# Fitting a minibinder to 8-oxo-dGTP diphosphatase

This site on an 8-oxo-dGTP diphosphatase from the Microgenomates group mixes nonpolar side chains with lysines, acids and exposed backbone. A binder has to cover the greasy parts while compensating the polar groups for the water they lose.

Target: MAINTRPDIHEQVICANCFVRKGNKYLVLRRSQQKKYAPGVTHPVGGKVNLGENPFTAAVREVYEEAGIKVTNVRLEAILLEMRPVINEPYNWLIFHFSADYQEGETKETEEGELVWLTEEEYKKEKLFPSIIPVIEHIFNREKGTVFATFEYDDQKQNIIKETLDFCVVN

Starting binder: SKREKKAKYSDNYLQGQLRVAYQKLAKRAVEEDGDTTGEKNQAAFYKRIQKMSHEELVDLLIEMEAQ

Backbone model:
Amino acid sequence: MAINTRPDIHEQVICANCFVRKGNKYLVLRRSQQKKYAPGVTHPVGGKVNLGENPFTAAVREVYEEAGIKVTNVRLEAILLEMRPVINEPYNWLIFHFSADYQEGETKETEEGELVWLTEEEYKKEKLFPSIIPVIEHIFNREKGTVFATFEYDDQKQNIIKETLDFCVVN
Amino acid sequence: SKREKKAKYSDNYLQGQLRVAYQKLAKRAVEEDGDTTGEKNQAAFYKRIQKMSHEELVDLLIEMEAQ
Repeated sequence: MAINTRPDIHEQVICANCFVRKGNKYLVLRRSQQKKYAPGVTHPVGGKVNLGENPFTAAVREVYEEAGIKVTNVRLEAILLEMRPVINEPYNWLIFHFSADYQEGETKETEEGELVWLTEEEYKKEKLFPSIIPVIEHIFNREKGTVFATFEYDDQKQNIIKETLDFCVVN
Repeated sequence: SKREKKAKYSDNYLQGQLRVAYQKLAKRAVEEDGDTTGEKNQAAFYKRIQKMSHEELVDLLIEMEAQ
């Protein structure tokens, strides 16, 4: 068994998501009720960042691969650190949330769940991950800058018990 | 009305809005008055809103947004 010779290297799951805007609606994925993890939860399109890939590229790629949509005007809305948010998994998640404008394409069927276009008011009625709320408030209120946040969860990974929320100022 | 709209929102969205509002108020108190009470009491507030009914969440959110 090898001794870890790089103790200052930490492993994190890195994800990139994108809220795609078309008119007054946003493209989201509503997870199937049959999913073991987060059944029925609605979230933006996205996924894990590949080795050697930056999060901007990953967000655009995931939108195309999962939804068949091309986008423009990509903006970084948030960077979130979630402290071990998945029960029985040892990794923190570093999540990049972008927004973008719909350019072209038709949504396609996906095994991940249902792709839907929701207005802001419709989205607020959905079942959501608790960490996403600062991001969508930032986007919906058209606030400048980027949200930086850290979230800590209870033992069952159901509730946020502590968070730090900072806004990176843009002049 | 604001109450009618909020009454239709999901519980976790209302709780999320309350957390965001709490954080902004707590940060303002530190920046303006050096008052760290809000930051120190965050966990207790989060625990409290987890126990609230839907109606209580709506009422509290309206109250906090008026500040």

Every structure and outcome here is a computed prediction, untested by experiment. The binder has 67 residues, so numbers above 100 always belong to the target.

## Design 1

We begin with K to Y at position 5, Y to M at 13 and G to M at 16. Y13, on helix 2, lies against K124, L128, I133 and I136 and hydrogen-bonds to E137; K5 grazes E121, and G16 grazes I133. Benchmarked against the start, the variant ranks far lower for predicted binding and has no reliable pose. Losing the ring or crowding position 16 could be responsible.

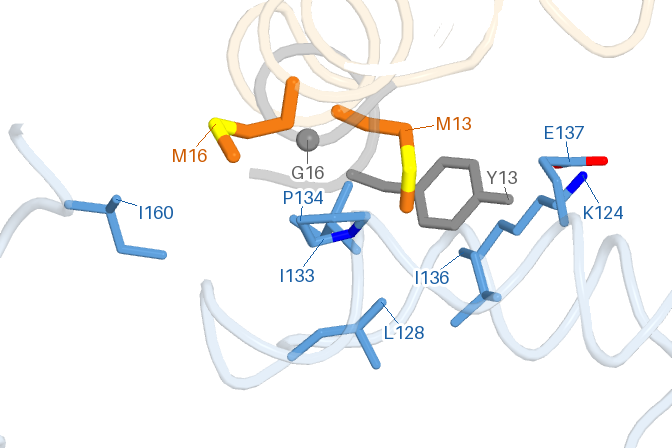
Positions 13 (Y to M) and 16 (G to M) near L128, I133 and E137, with old side chains gray, new ones orange and target residues blue. These views use one predicted model apiece and draw its polar contacts as dashes; the text counts only contacts that most of the models share.

## Design 2

The mutations are Y to S at position 9 and Q to Y at 23. Y9, in a loop, contacts E121 and K124, while Q23 hydrogen-bonds to the E163 backbone. With both in place, the binder is predicted to underperform the start. Y23 bonds to the L165 backbone instead, but S9 only brushes K124, and Y13 loses its E137 bond. The losses apparently outweigh the gains.

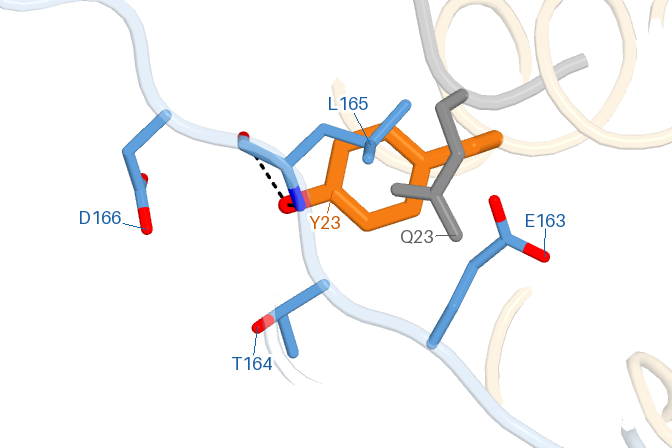
Q to Y at position 23, beside E163, T164 and L165.

## Design 3

G to E at position 16, near I133, accompanies R to L at 19. R19 bonds to the P130 backbone and forms a salt bridge with E163. When these are introduced, predicted binding declines sharply, leaving no dependable pose. Leucine can make neither polar link, and a carboxylate probably sits poorly beside I133.

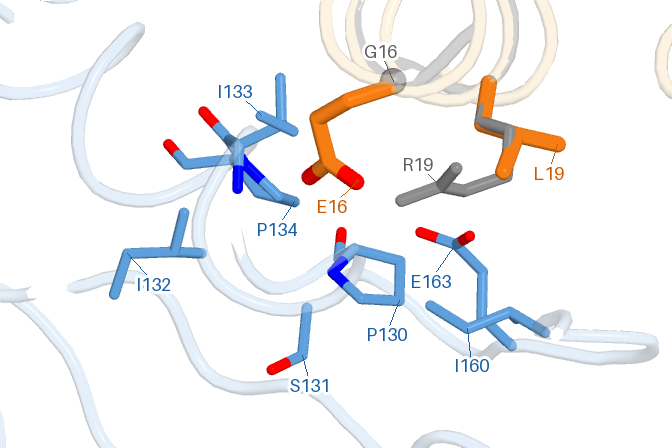
Positions 19 (R to L) and 16 (G to E), overlaid on the earlier pose near P130, I133 and E163.

## Design 4

Y to W at position 13 and R to L at 19 alter partners of E137 and E163, respectively. When they are applied, modelled binding weakens greatly. W13 keeps the nonpolar contacts without the E137 hydrogen bond, and L19 hardly reaches E163. Bulk seems a poor substitute for these polar links.

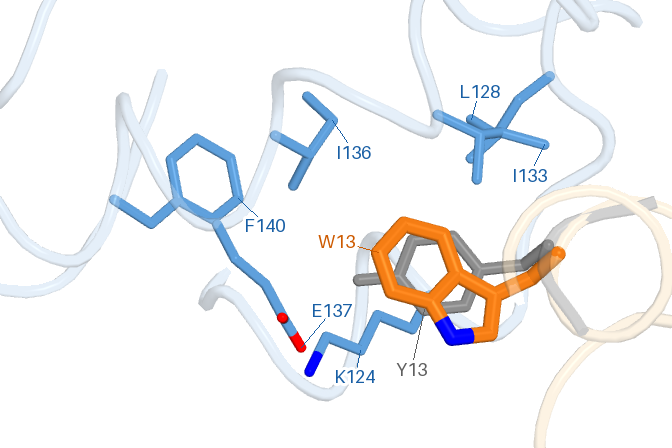
Y to W at position 13, among L128, I133 and E137.

## Design 5

Here we have S to G at position 10, Y to F at 13 and K to Q at 27. S10 bonds to the K124 and E126 backbones, Y13 to E137, and K27 pairs with D166. Following these mutations, the target is expected to be bound less well. G10 keeps only the K124 bond, F13 lets go of I136 and E137, and Q27 finds no stable partner. Each plausibly costs something.

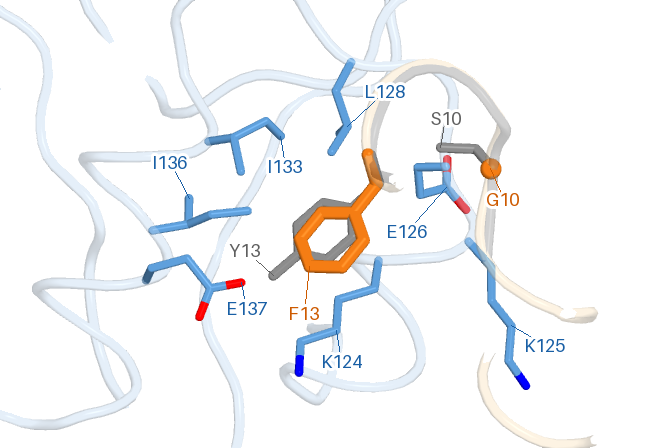
Positions 13 (Y to F) and 10 (S to G), near K124, E126 and E137.

## Design 6

This design combines K to D at position 8, N to E at 12 and Q to K at 23. K8 rests on K125; N12 and Q23 bond to the backbones of L128 and E163. The variant is predicted to be a far worse binder, its placement uncertain. Charged groups may replace those backbone-binding amides badly.

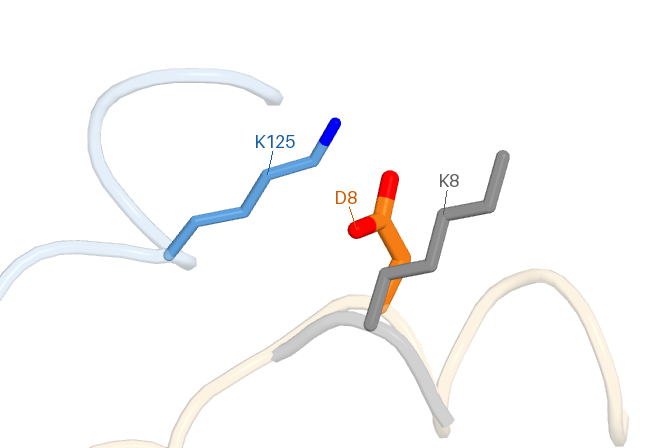
K to D at position 8, overlaid on the earlier pose beside K125.

## Design 7

Y to L at position 9, S to P at 10 and Y to Q at 13 change three residues that touch K124. Against the start, the variant ranks far lower for computed binding, without a credible pose. Two rings disappear, and proline, lacking both hydroxyl and backbone NH, probably disrupts the loop's hydrogen bonds.

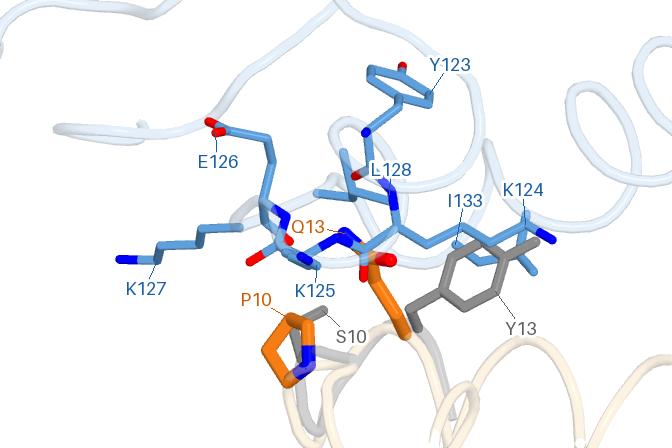
Positions 13 (Y to Q) and 10 (S to P), overlaid on the earlier pose near K124, E126 and L128.

## Design 8

N to E at position 12, G to F at 16 and Q to A at 23 affect contacts with L128, I133 and E163, respectively. With these in place, the binder is predicted to fall far short of the start. No clear pose emerges; lost backbone bonds or crowding by phenylalanine might explain it.

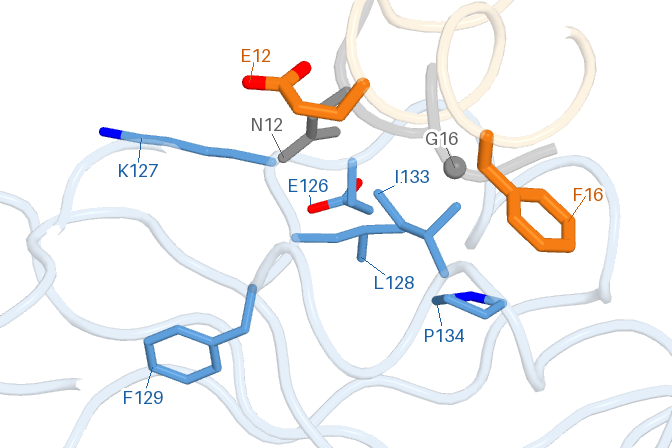
Positions 12 (N to E) and 16 (G to F), near L128, I133 and P134.

## Design 9

The mutations are Y to E at position 9, S to W at 10 and V to L at 20. Y9 bonds to E121, S10 holds the target backbone, and V20 touches P134. On their introduction, predicted binding drops steeply and the pose becomes unreliable. E9 may repel E121, and tryptophan may not fit serine's space.

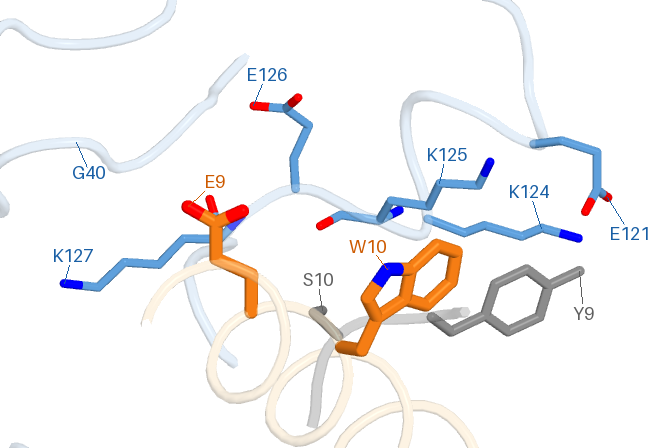
Positions 10 (S to W) and 9 (Y to E), overlaid on the earlier pose near E121, K124 and K125.

## Design 10

N to Y at position 12 and Q to Y at 50 replace residues bonded to the backbones of L128 and I160. When they are applied, modelled binding strengthens, making this the best design so far, and both carry forward. Y12 trades its hydrogen bond for packing across K127 and L128. Y50, on helix 3, retains the I160 bond and lies against both N159 and I160. Broader coverage probably helps, though neither ring can be credited alone.

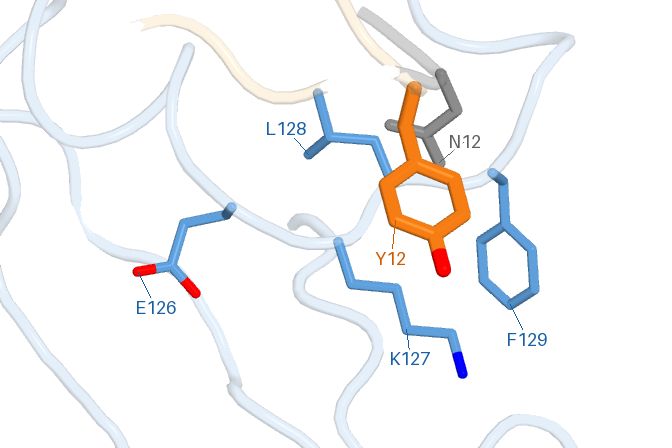
N to Y at position 12, beside K127 and L128.

## Design 11

K to E at position 8 comes with Q to R at 23. K8 skims K125, while Q23 holds the E163 backbone and touches L165. Following these mutations, the target is expected to be bound less well than by the best design so far. E8 forms a salt bridge with K125 and R23 with E163, but position 23's backbone bond goes, as do the bonds from Y13 and Q17 to E137. The new charge pairs apparently cannot compensate.

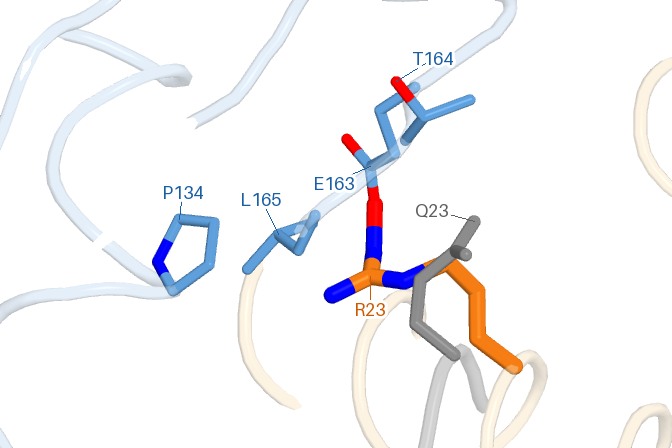
Q to R at position 23, near E163 and L165.

## Design 12

Next are S to T at position 10, Y to S at 13 and Y to F at 50, whose hydrogen-bond partners include K124, E137 and I160, respectively. The variant is modelled as a far worse binder, with no trustworthy pose. I suspect serine leaves the patch around L128 and I133 uncovered.

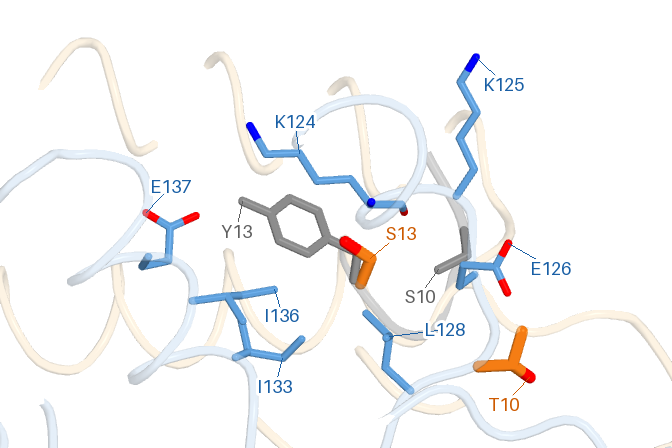
Positions 13 (Y to S) and 10 (S to T), overlaid on the earlier pose near K124, L128 and E137.

## Design 13

We change K to H at position 5, Q to Y at 17 and R to Y at 19. K5 grazes E121, Q17 bonds to E137, and R19 links P130 and E163. Benchmarked against the best design so far, predicted binding ranks far lower, and the pose is unresolved. Losing arginine's salt bridge is one plausible cause.

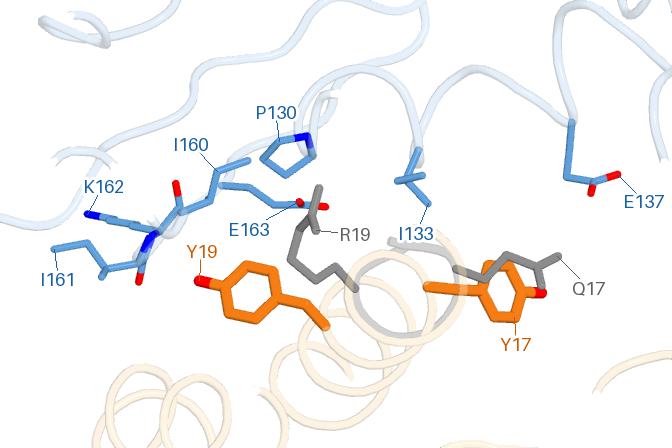
Positions 19 (R to Y) and 17 (Q to Y), near P130, E137 and E163.

## Design 14

Y to F at position 12 and Y to V at 13 alter two rings resting on L128. With these in place, the binder is predicted to underperform badly. F12 shifts toward F129 and P130, V13 makes only glancing contacts, and S10 loses its K124 bonds. Valine seems too short to keep this region seated.

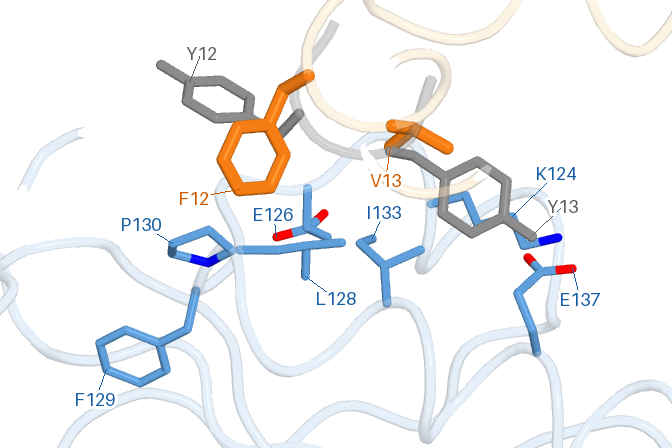
Positions 13 (Y to V) and 12 (Y to F), near K124, L128 and P130.

## Design 15

This design carries R to K at position 19, K to A at 27 and Y to E at 46. R19 and Y46 both bond to E163, while K27 engages L165 and D166. When the mutations are introduced, computed binding declines sharply, with no convincing pose. E46 may repel E163, and lysine may not reproduce arginine's bonding.

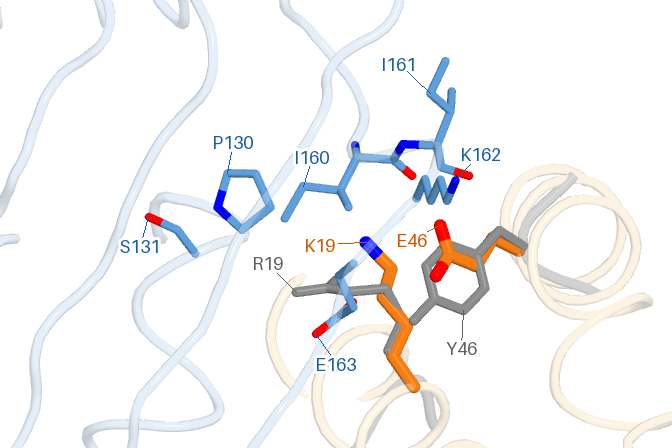
Positions 46 (Y to E) and 19 (R to K), overlaid on the earlier pose near P130, I160 and E163.

## Design 16

The mutations are Y to W at position 12, Y to S at 13 and Q to K at 17. Y12 covers K127 and L128; the other two bond to E137. Once they are applied, predicted binding weakens greatly and placement is uncertain. Removing the Y13 ring is again my suspect, though it is not isolated.

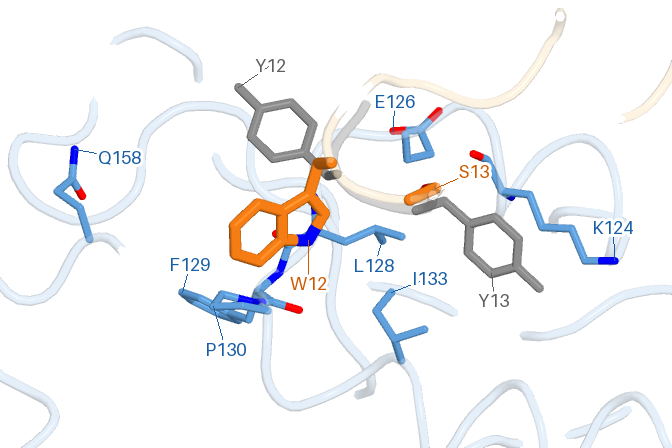
Positions 12 (Y to W) and 13 (Y to S), overlaid on the earlier pose near L128, P130 and I133.

## Design 17

K to R at position 5 joins Y to M at 46. K5 brushes E121, whereas Y46 lies along I160 and I161 and bonds to E163. Following these mutations, the target is expected to be bound less well. R5 stays peripheral, M46 scarcely meets I160, and Y13 and Q17 lose their E137 bonds. Q42 gains a bond to the I161 backbone, suggesting that the binder shifts without the ring.

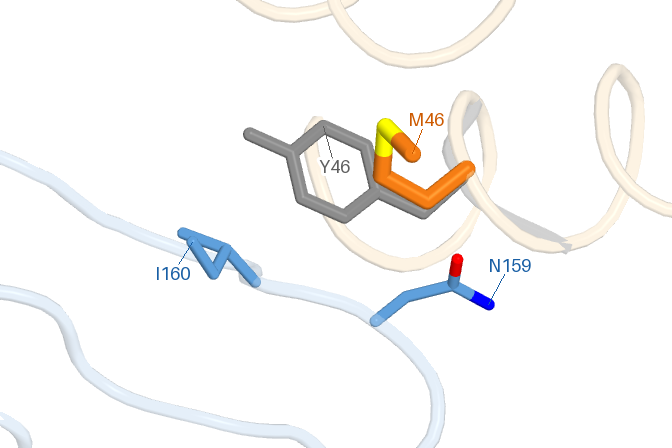
Y to M at position 46 near N159 and I160, with the old binder overlaid on the new pose.

## Design 18

S to A at position 10, Y to E at 13 and Y to L at 50 change partners of E126, E137 and I160, respectively. The variant is predicted to be a far worse binder and lacks a reliable pose. E13 would probably put negative charge against nonpolar residues and E137.

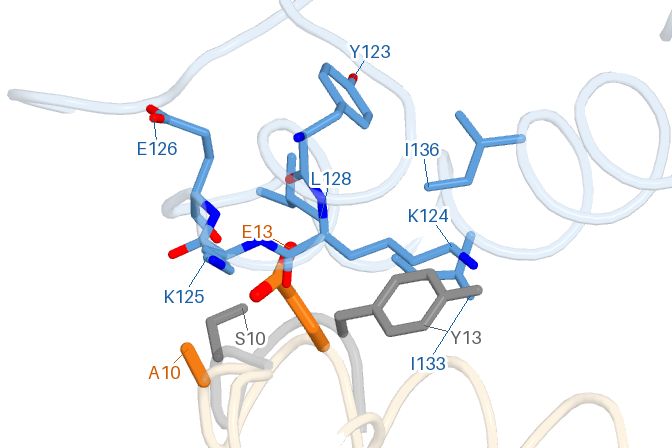
Positions 13 (Y to E) and 10 (S to A), overlaid on the earlier pose near K124, L128 and I133.

## Design 19

Here we have K to E at position 8, Q to K at 17 and V to L at 20. K8 skims K125, Q17 bonds to E137, and V20 touches only P134. Benchmarked against the best design so far, the variant ranks higher for predicted binding, and all three are kept. E8 and K17 form salt bridges with K125 and E137, and L20 spans I133, P134 and E137, although K27 loses D166. Each mutation appeared earlier in a weaker-ranked design, so the accompanying changes seem to matter.

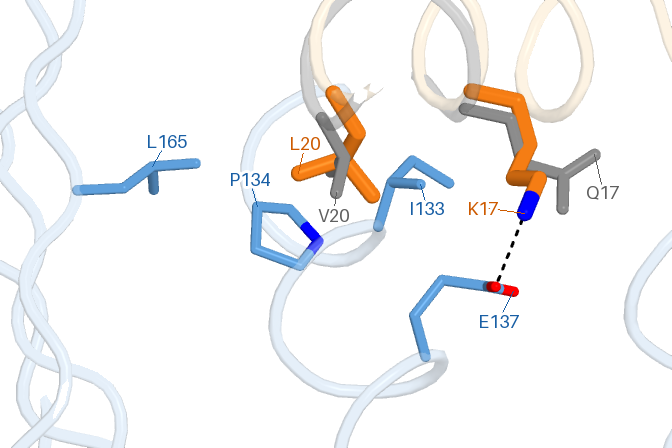
Positions 20 (V to L) and 17 (Q to K), near I133, P134 and E137.

## What the target wants

Design 19 is the best overall, with E8, Y12, K17, L20 and Y50, and is predicted to bind far better than the start.

Final binder: SKREKKAEYSDYYLQGKLRLAYQKLAKRAVEEDGDTTGEKNQAAFYKRIYKMSHEELVDLLIEMEAQ

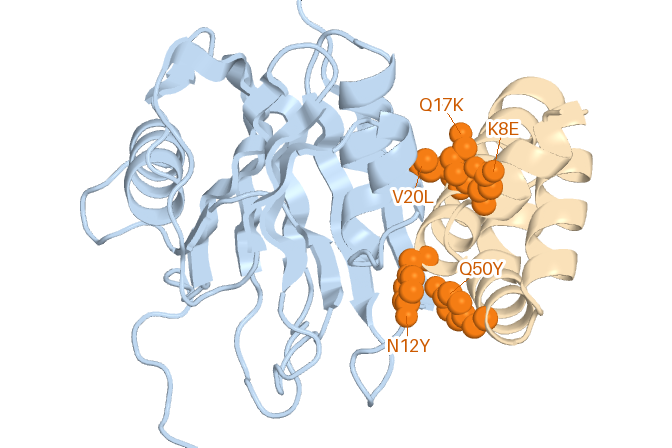
The final complex, with the target pale blue, the binder pale orange and side chains that differ from the start as orange spheres.

The predictions favor side chains that pack and hydrogen-bond at once: Y13 between L128 and E137, R19 between P130 and E163, Y46 along the target's strand, and Y9 at E121. They also favor a small serine at 10 and a neutral glutamine at 23 to engage exposed backbone. Around these, they prefer tyrosines at 12 and 50, and leucine at 20 together with an acid at 8 and a lysine at 17.

They disfavor replacing Y13, R19 or Y46, enlarging G16, and gaining salt bridges at the expense of existing hydrogen bonds. Because mutations always came in groups, each single-position preference remains an inference.